# Designing a minibinder for an anti-sigma factor antagonist

The target is an anti-sigma factor antagonist from Planctomycetota, or possibly one domain of it. The site is a mostly helical surface, with neighboring loops, that mixes nonpolar and charged side chains.

Target sequence: MSDEPELDSSDDSGFHSPQYALTEDGLLKVYSVGPTTVLGFDGQDVPSEFNAAHYRAAISDLLVANDSSIVAFDLSGVKLVPSGMLGLLVSLKQLDKLTPTVQIFNPSDDVKEVLQITKLNTLIEVHELEA

The starting minibinder, 64 residues long: QRISERQRKEYIIGLFEFLVEEINNSEEIKEYSKDFVKDYKEELKEYLKDDEYLLERLKDFLKQ

Co-folded model of the target and the binder:
């Protein structure tokens, strides 16, 4: 019966609820689409050997299909993403036919510090929300 | 749980290396990533100056 186990967290409003997987590995999930498209990992860590080109292509196709001007990544519950994943997110600023605003929500303290030291927080927006 | 200073430095050099490789492997991001790499390279060297092994790693990477 329980098709959605562990979704009944008192602070899980559905804004951060995954709707379907975008990538073949099942790790990057779509939460919502539109002028702002929200993606996330449902708190799961990403292995370092993920297929960055596949991720970039899948994200690009999704944004084009929905005419998105903002892509947001929910990093709630994710301790640290592989450095390649963070680089991929930054690279989305440079899609040829798109110049989306890239947003990261609720990064861990370590991810936030990395963004500050590298000054990547001037290229992508970092947001913290109470869930 | 926070990562150590050394782990953070290793993570940051890995991020830089990934961005450089994106330049080599993606025509679509070449111009932006190249400018970021050019502008940030010296700051990264300064950040790593007290870690001989990580600084040497960066210097070896940049020779390619």
């Amino acid at each position: 019966m329980s098709d959605e186990p562990e979704l009944d967290s008192s602070d899980d409003s559905g804004f951060h609820s995954p709707q379907y997987a975008l990538t073949e590995d099942g790790l990057l999930k779509v939460y919502s689409v539109g002028p702002t498209t929200v993606l996330g990992f449902d708190g799961q860590d990403v292995p370092s050997e993920f297929n960055a080109a596949h991720y970039r292509a899948a994200i690009s196709d999704l944004l084009v299909a929905n005419d998105s001007s903002i892509v947001a990544f929910d990093l709630s519950g994710v301790k640290l993403v592989p450095s390649g994943m963070l680089g991929l997110l930054v690279s989305l600023k440079q899609l040829d036919k798109l110049t989306p605003t890239v947003q990261i929500f609720n990064p861990s303290d370590d991810v936030k510090e990395v963004l500050q030291i590298t000054k990547l927080n001037t290229l992508i927006e970092v947001h913290e929300l109470e869930a | 749980q926070r990562i150590s200073e050394r782990q953070r430095k290793e993570y940051i050099i890995g991020l830089f290396e990934f961005l450089v490789e994106e330049i080599n492997n993606s025509e679509e991001i070449k111009e932006y990533s190249k400018d970021f790499v050019k502008d940030y390279k010296e700051e990264l060297k300064e950040y790593l100056k007290d870690d001989e092994y990580l600084l040497e790693r960066l210097k070896d990477f940049l020779k390619q």

Every structure here is computed, and every binding outcome is a prediction drawn from the modeled interface rather than a measurement. Each step changes the current lead, the best design so far, and is compared with it. Residues belong to the binder unless marked as the target's.

## The two helices and the N-terminal loop

Q: Should lysine in place of Leu15 go into the affinity-maturation round?

A: No; it is predicted to undermine binding severely. Leu15, on helix 1, rests against target Ser83, Leu86 and Leu120, and with lysine the binder finds no reliable placement. Burying a charge in this largely nonpolar patch is the likely cost.

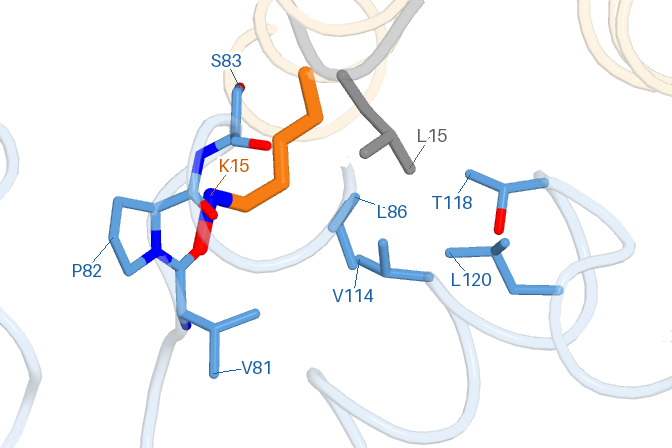
Lysine in place of Leu15 near target Ser83, Leu86 and Leu120, with the old side chain gray, the new one orange and target residues blue. In every panel, a dashed line is a polar contact in that particular model; the text counts only contacts that most of the models share.

Q: What do asparagine in place of Leu19 and histidine in place of Phe36 do to affinity?

A: They lower predicted affinity sharply. Leu19 touches target Gly87, while Phe36 on helix 2 meets target Leu120 and Leu123. The more polar pair leaves the docking uncertain, perhaps through lost hydrophobic packing, though neither change can be blamed alone.

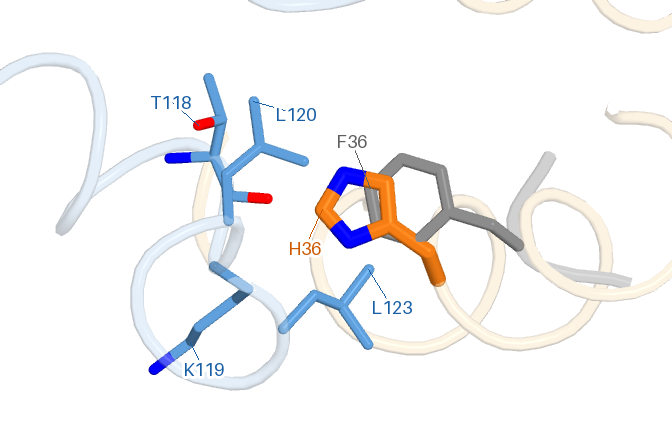
Histidine in place of Phe36, beside target Leu120 and Leu123.

Q: Would arginine in place of Ile3 be considered an affinity-maturing change?

A: No, it erodes predicted affinity badly. Ile3, in the N-terminal loop, lies against target Asp110 and hydrogen-bonds to it through its own backbone. Arginine could in principle pair with that acid, yet no dependable complex emerges. A compact nonpolar side chain may seat the loop better.

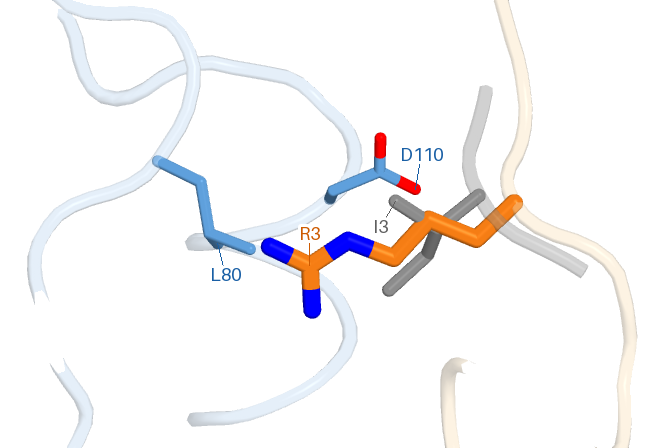
Arginine in place of Ile3, laid onto the earlier design's pose near target Leu80 and Asp110.

Q: With isoleucine in place of Tyr11 and glutamate in place of Tyr47, which way does binding move?

A: Downward: predicted binding deteriorates. Tyr11 covers the target's Leu80 to Ser83 stretch and Val114, and hydrogen-bonds to the backbone of target Val81. Tyr47 touches target Ile117. The variant cannot be placed with confidence, and losing either ring could be responsible.

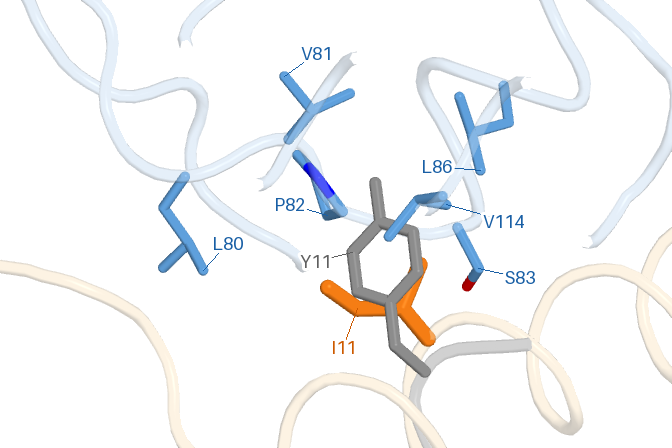
Isoleucine in place of Tyr11, near target Val81, Pro82, Ser83 and Val114.

Q: Should isoleucine in place of Leu15 and glutamine in place of Ile29 go forward?

A: Yes; they are predicted to boost binding, and both enter the current lead. Ile15 keeps leucine's contacts with target Ser83, Leu86 and Leu120, while Gln29 gives up the packing against target Ser91 and Gln94. Lys30 now reaches target Gln94, and Glu28 loses its salt bridge to target Arg56. These contacts do not clearly explain the gain.

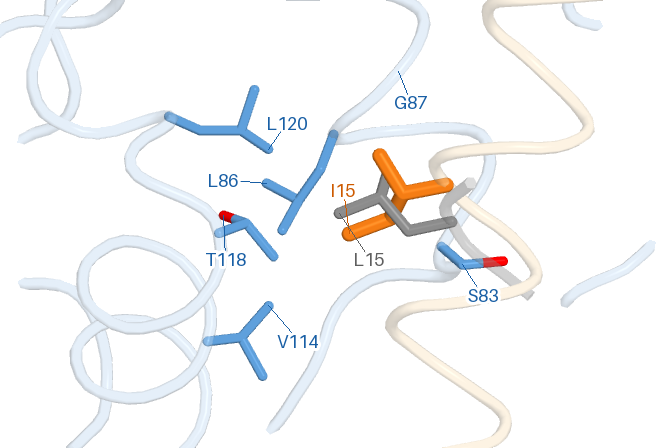
Isoleucine in place of Leu15, among target Ser83, Leu86 and Leu120.

Q: What does leucine in place of Ile12 do to affinity?

A: It lowers computed affinity greatly. Ile12, on helix 1, fits against target Val114, Ile117 and Thr118, whereas the leucine variant has no convincing bound arrangement. The two side chains are isomers, so shape probably matters here: isoleucine branches closer to the backbone.

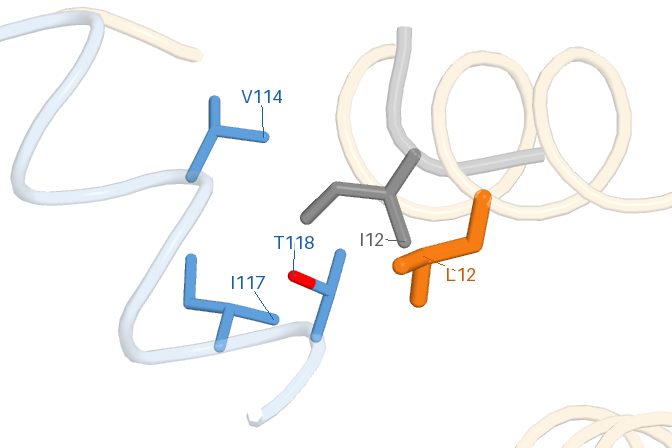
Leucine in place of Ile12, facing target Val114, Ile117 and Thr118.

## The connecting loop and helix 2

Q: Would tyrosine in place of Asn25 count as affinity-maturing?

A: Yes, it improves predicted affinity and joins the current lead. Neither residue at this loop position stays in touch with the target, so the effect may be indirect. Glu22 gains a hydrogen bond to target Ser91, the Glu31 backbone bonds to target Gln94, and Arg8 reaches target Val114. Meanwhile, Lys30 leaves target Gln94 and Phe36 leaves target Leu123.

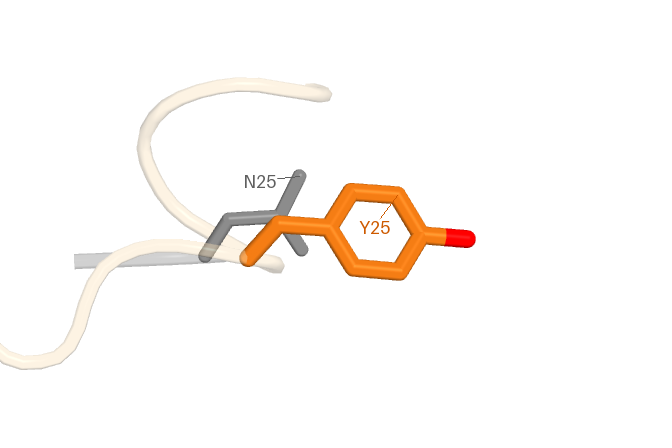
Tyrosine in place of Asn25, with no target residue close enough to draw.

Q: With asparagine in place of Glu22, which way does binding move?

A: Downward: modeled binding deteriorates steeply. From the loop, Glu22 forms a salt bridge with target Arg56 and a hydrogen bond with target Ser91. Asparagine keeps neither, plausibly because it is neutral and shorter.

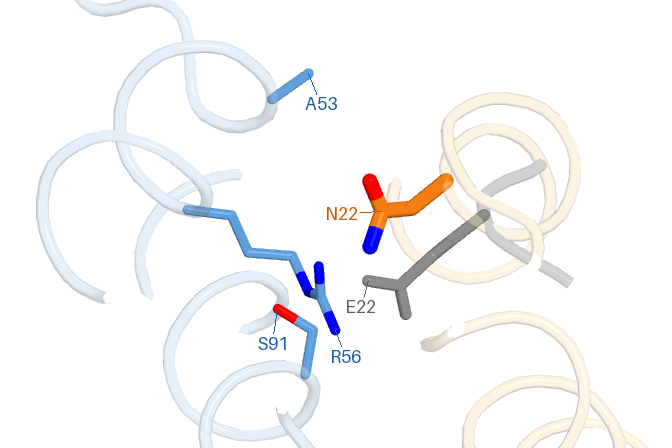
Asparagine in place of Glu22, near target Arg56 and Ser91.

Q: Should glutamine in place of Glu28 and glutamate in place of Phe36 go into the maturation round?

A: No; they are expected to weaken binding greatly. Position 28 loses the salt bridge it has regained with target Arg56, though it also sheds a like charge near target Asp96. Position 36 loses its packing against target Thr118 and Leu120. Trading a packed ring for an acid is probably costly, but this step does not separate the changes.

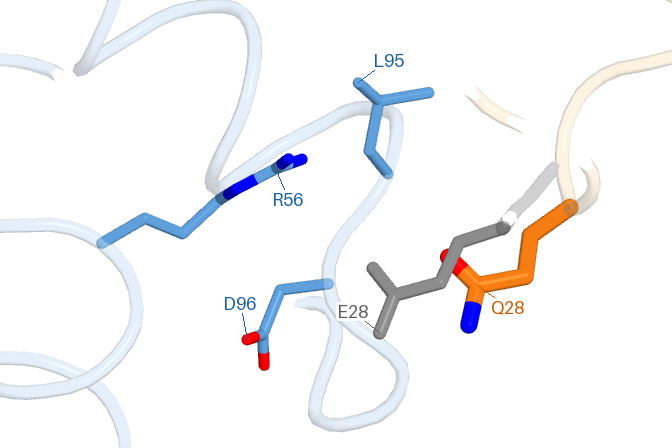
Glutamine in place of Glu28, near target Arg56, Leu95 and Asp96.

Q: What do tyrosine in place of Glu28 and alanine in place of Lys30 do to affinity?

A: They lower predicted affinity. Tyr28 touches target Leu95, Ala30 makes no lasting contact, and the like-charge pairings with target Asp96 and Arg56 disappear. That apparently fails to offset the losses, which include Glu28's bridge to target Arg56 and Glu22's bond to target Ser91.

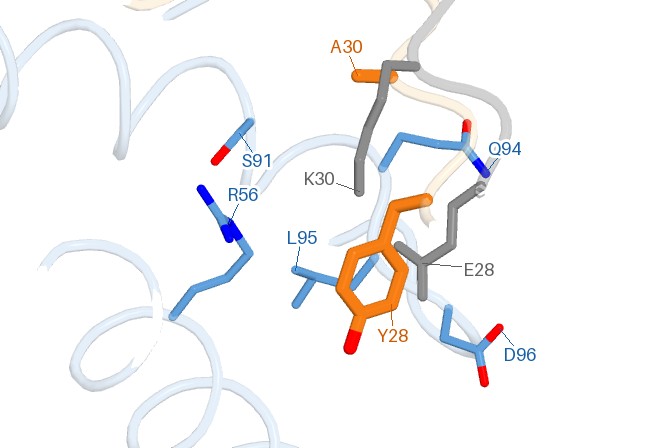
Tyrosine in place of Glu28 and alanine in place of Lys30, near target Arg56, Leu95 and Asp96.

## The face of helix 1

Q: Would phenylalanine in place of Ile15 mature affinity?

A: No, it erodes computed affinity heavily. Ile15 touches target Ser83 and Leu86, while the ring spreads across target Leu86, Gly87, Val90, Thr118 and Leu120. However, Phe18 loses its hold on target Gly87 and Leu88, which suggests that the extra bulk displaces a useful neighbor.

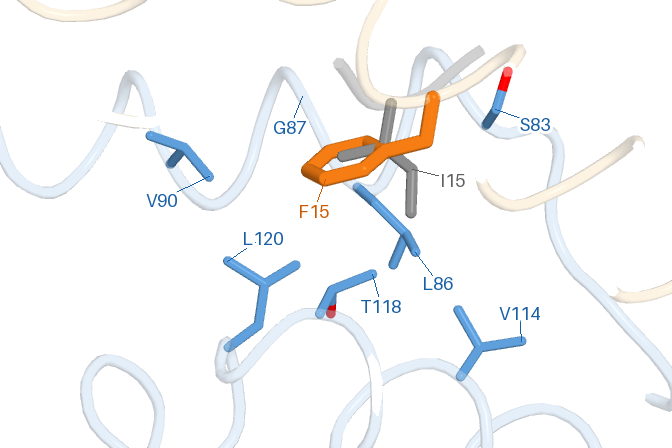
Phenylalanine in place of Ile15, among target Leu86, Gly87, Val90 and Leu120.

Q: With asparagine in place of Phe18, in which direction does binding go?

A: Downward, and by a large predicted margin. Phe18 covers target Ala52, Gly84, Gly87 and Leu88. Asparagine retains only target Gly84, adding a hydrogen bond to target Ser83. Glycines leave a helix's backbone exposed, and a broad ring probably covers that surface better than a small amide.

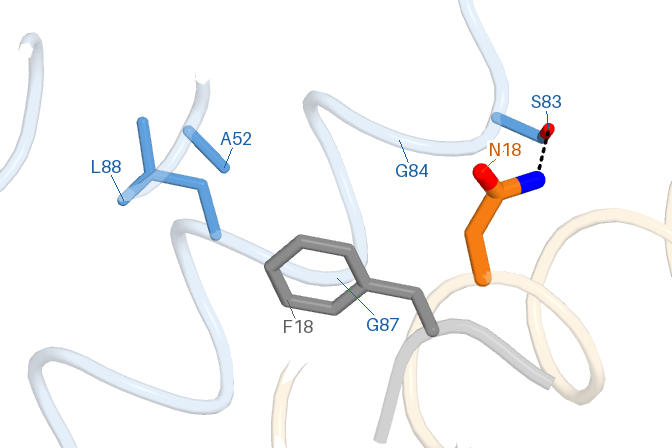
Asparagine in place of Phe18, beside target Ser83, Gly84 and Gly87.

Q: Should tyrosine in place of Arg8 go forward?

A: No; it is predicted to damage binding severely. Arg8 lies against target Glu113 and Val114 and forms a salt bridge with that glutamate. With tyrosine the binder's position becomes uncertain, possibly because the charge pairing is gone.

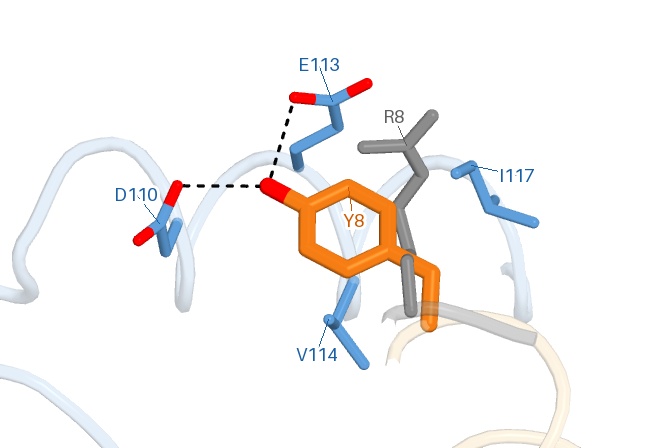
Tyrosine in place of Arg8, near target Asp110, Glu113 and Val114.

## Across both helices

Q: What does valine in place of Gln29 do to affinity?

A: It raises predicted affinity, and this variant becomes the current lead. By now Gln29, on helix 2, offers only a backbone hydrogen bond to target Gln94. Valine nestles against target Val90, Gln94 and Leu123, a mostly nonpolar patch that likely suits it.

The binder also shifts, which may contribute. Ile3 gains packing and a backbone bond with target Glu113, while Arg2 trades its packing and its salt bridge to target Asp110 for a backbone bond to that residue.

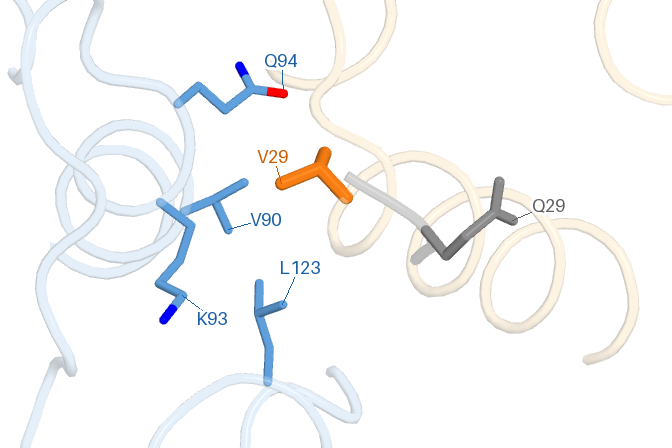
Valine in place of Gln29, with the old binder laid onto the new pose near target Val90, Gln94 and Leu123.

Q: Would methionine in place of Ile15 and lysine in place of Glu31 be affinity-maturing?

A: No, predicted affinity stays about flat, and the current lead stands. Ile15 now touches target Leu86 and Thr118, whereas methionine meets target Leu86, Val90 and Leu120. Its flexible chain may adapt where a rigid ring cannot. Neither residue at position 31 engages the target consistently.

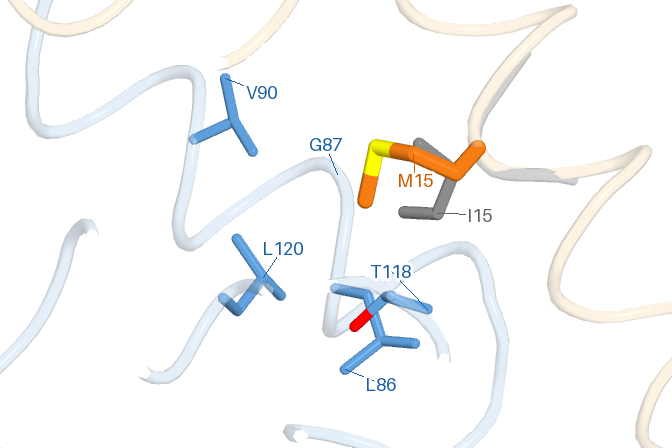
Methionine in place of Ile15, among target Leu86, Val90, Thr118 and Leu120.

Q: With glutamine in place of Tyr11 and leucine in place of Phe18, which way does binding move?

A: Downward: modeled binding deteriorates sharply. Gln11 keeps the bond to target Val81's backbone and adds one to target Ser83's, but loses target Pro82 and Leu86. Leu18 keeps target Gly87 and Val90 but loses target Ser91. The added hydrogen bond seems a poor substitute for aromatic surface, though either change could dominate.

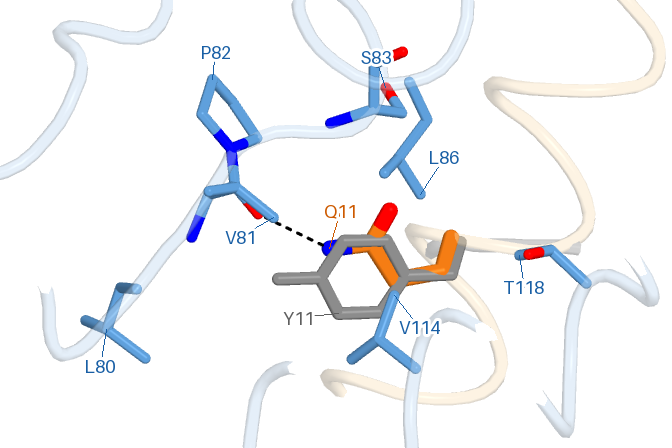
Glutamine in place of Tyr11, near target Val81, Pro82, Ser83 and Leu86.

## The polar rim

Q: Should asparagine in place of Ser26 go into the maturation round?

A: Optional; predicted binding is essentially unaffected, and the current lead keeps serine. Both side chains hydrogen-bond from the loop to the backbone of target Lys93, which may explain the tie. The Asn26 backbone also bonds to target Gln94, without evident benefit.

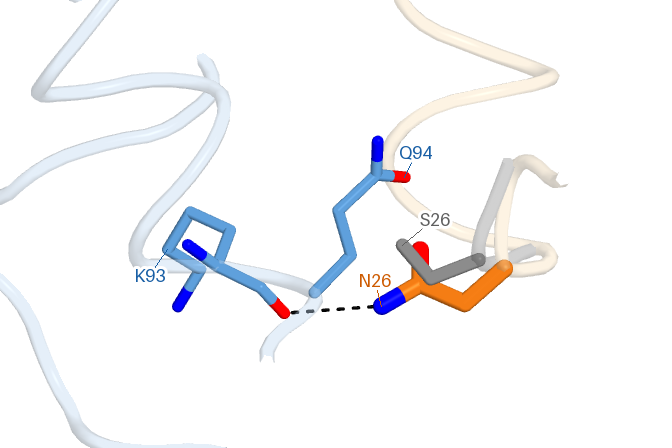
Asparagine in place of Ser26, beside target Lys93 and Gln94.

Q: What does glutamate in place of Ser26 do to affinity?

A: Nothing meaningful; computed affinity holds steady, and the change is not kept. Glutamate drops the bond to target Lys93's backbone and leans on target Gln94 instead, so that bond appears replaceable.

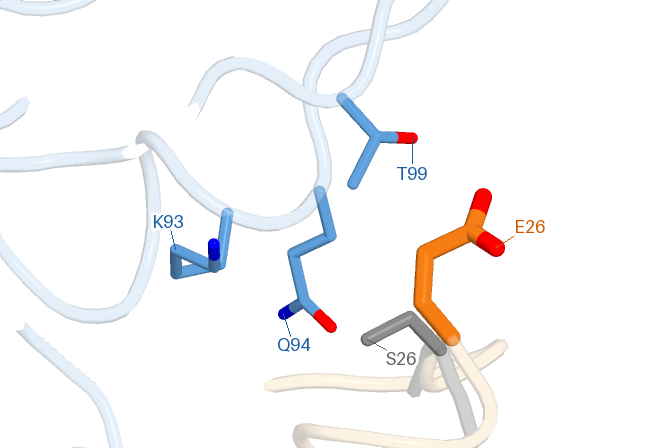
Glutamate in place of Ser26, near target Lys93, Gln94 and Thr99.

Q: Would glutamate in place of Asp39 be considered affinity-maturing?

A: No, predicted affinity stays roughly level, and aspartate remains. Either acid reaches from helix 2 to touch target Lys119 and form a salt bridge, so the extra length seems to add little.

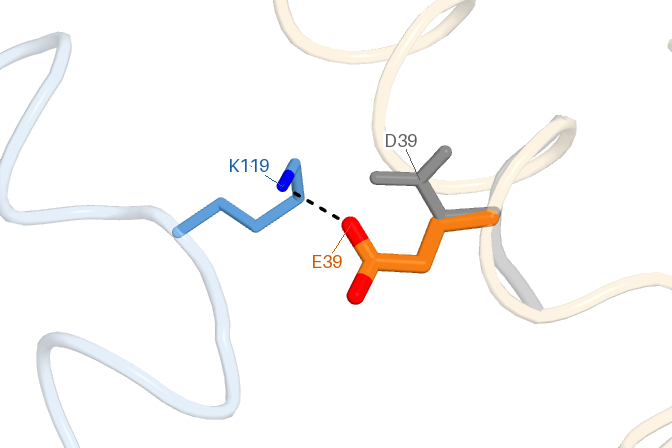
Glutamate in place of Asp39, beside target Lys119.

## The whole interface

The best design carries isoleucine in place of Leu15, tyrosine in place of Asn25 and valine in place of Ile29, reached by way of glutamine. It is predicted to bind far better than the start, with a confidently modeled interface.

Final sequence: QRISERQRKEYIIGIFEFLVEEINYSEEVKEYSKDFVKDYKEELKEYLKDDEYLLERLKDFLKQ

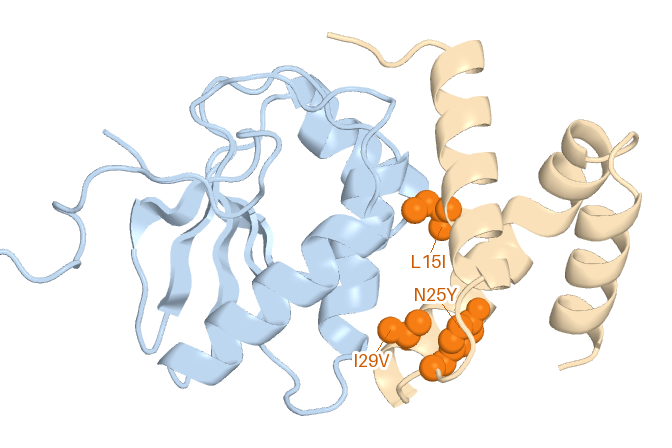
The final complex, with the target pale blue, the binder pale orange and side chains that differ from the start as orange spheres.

## What this target wants from a binder

The predictions favor a closely fitted nonpolar face on helix 1. That means aromatic Tyr11 by target Val81 and Pro82, isoleucine at 12 against target Ile117, and Phe18 over target Gly87. Position 15, facing target Leu86, suits a medium-sized nonpolar side chain such as isoleucine, leucine or methionine. Ahead of the helix, the predictions prefer Ile3 to arginine.

On helix 2, they favor valine at 29 against target Val90 and Leu123. Tyr32, Phe36 and Tyr40 line the target's Ile117 to Leu123 stretch, although no step isolates their contributions. Arg8 and Glu22 look worth keeping, on evidence from before the binder shifts, and Tyr25 seems to help indirectly. Positions 26, 31 and 39 tolerate the polar alternatives tried.

The predictions argue against a positive charge or a bulky ring at 15, leucine at 12, and trading the interface's aromatic rings for smaller polar side chains, even when those add a hydrogen bond.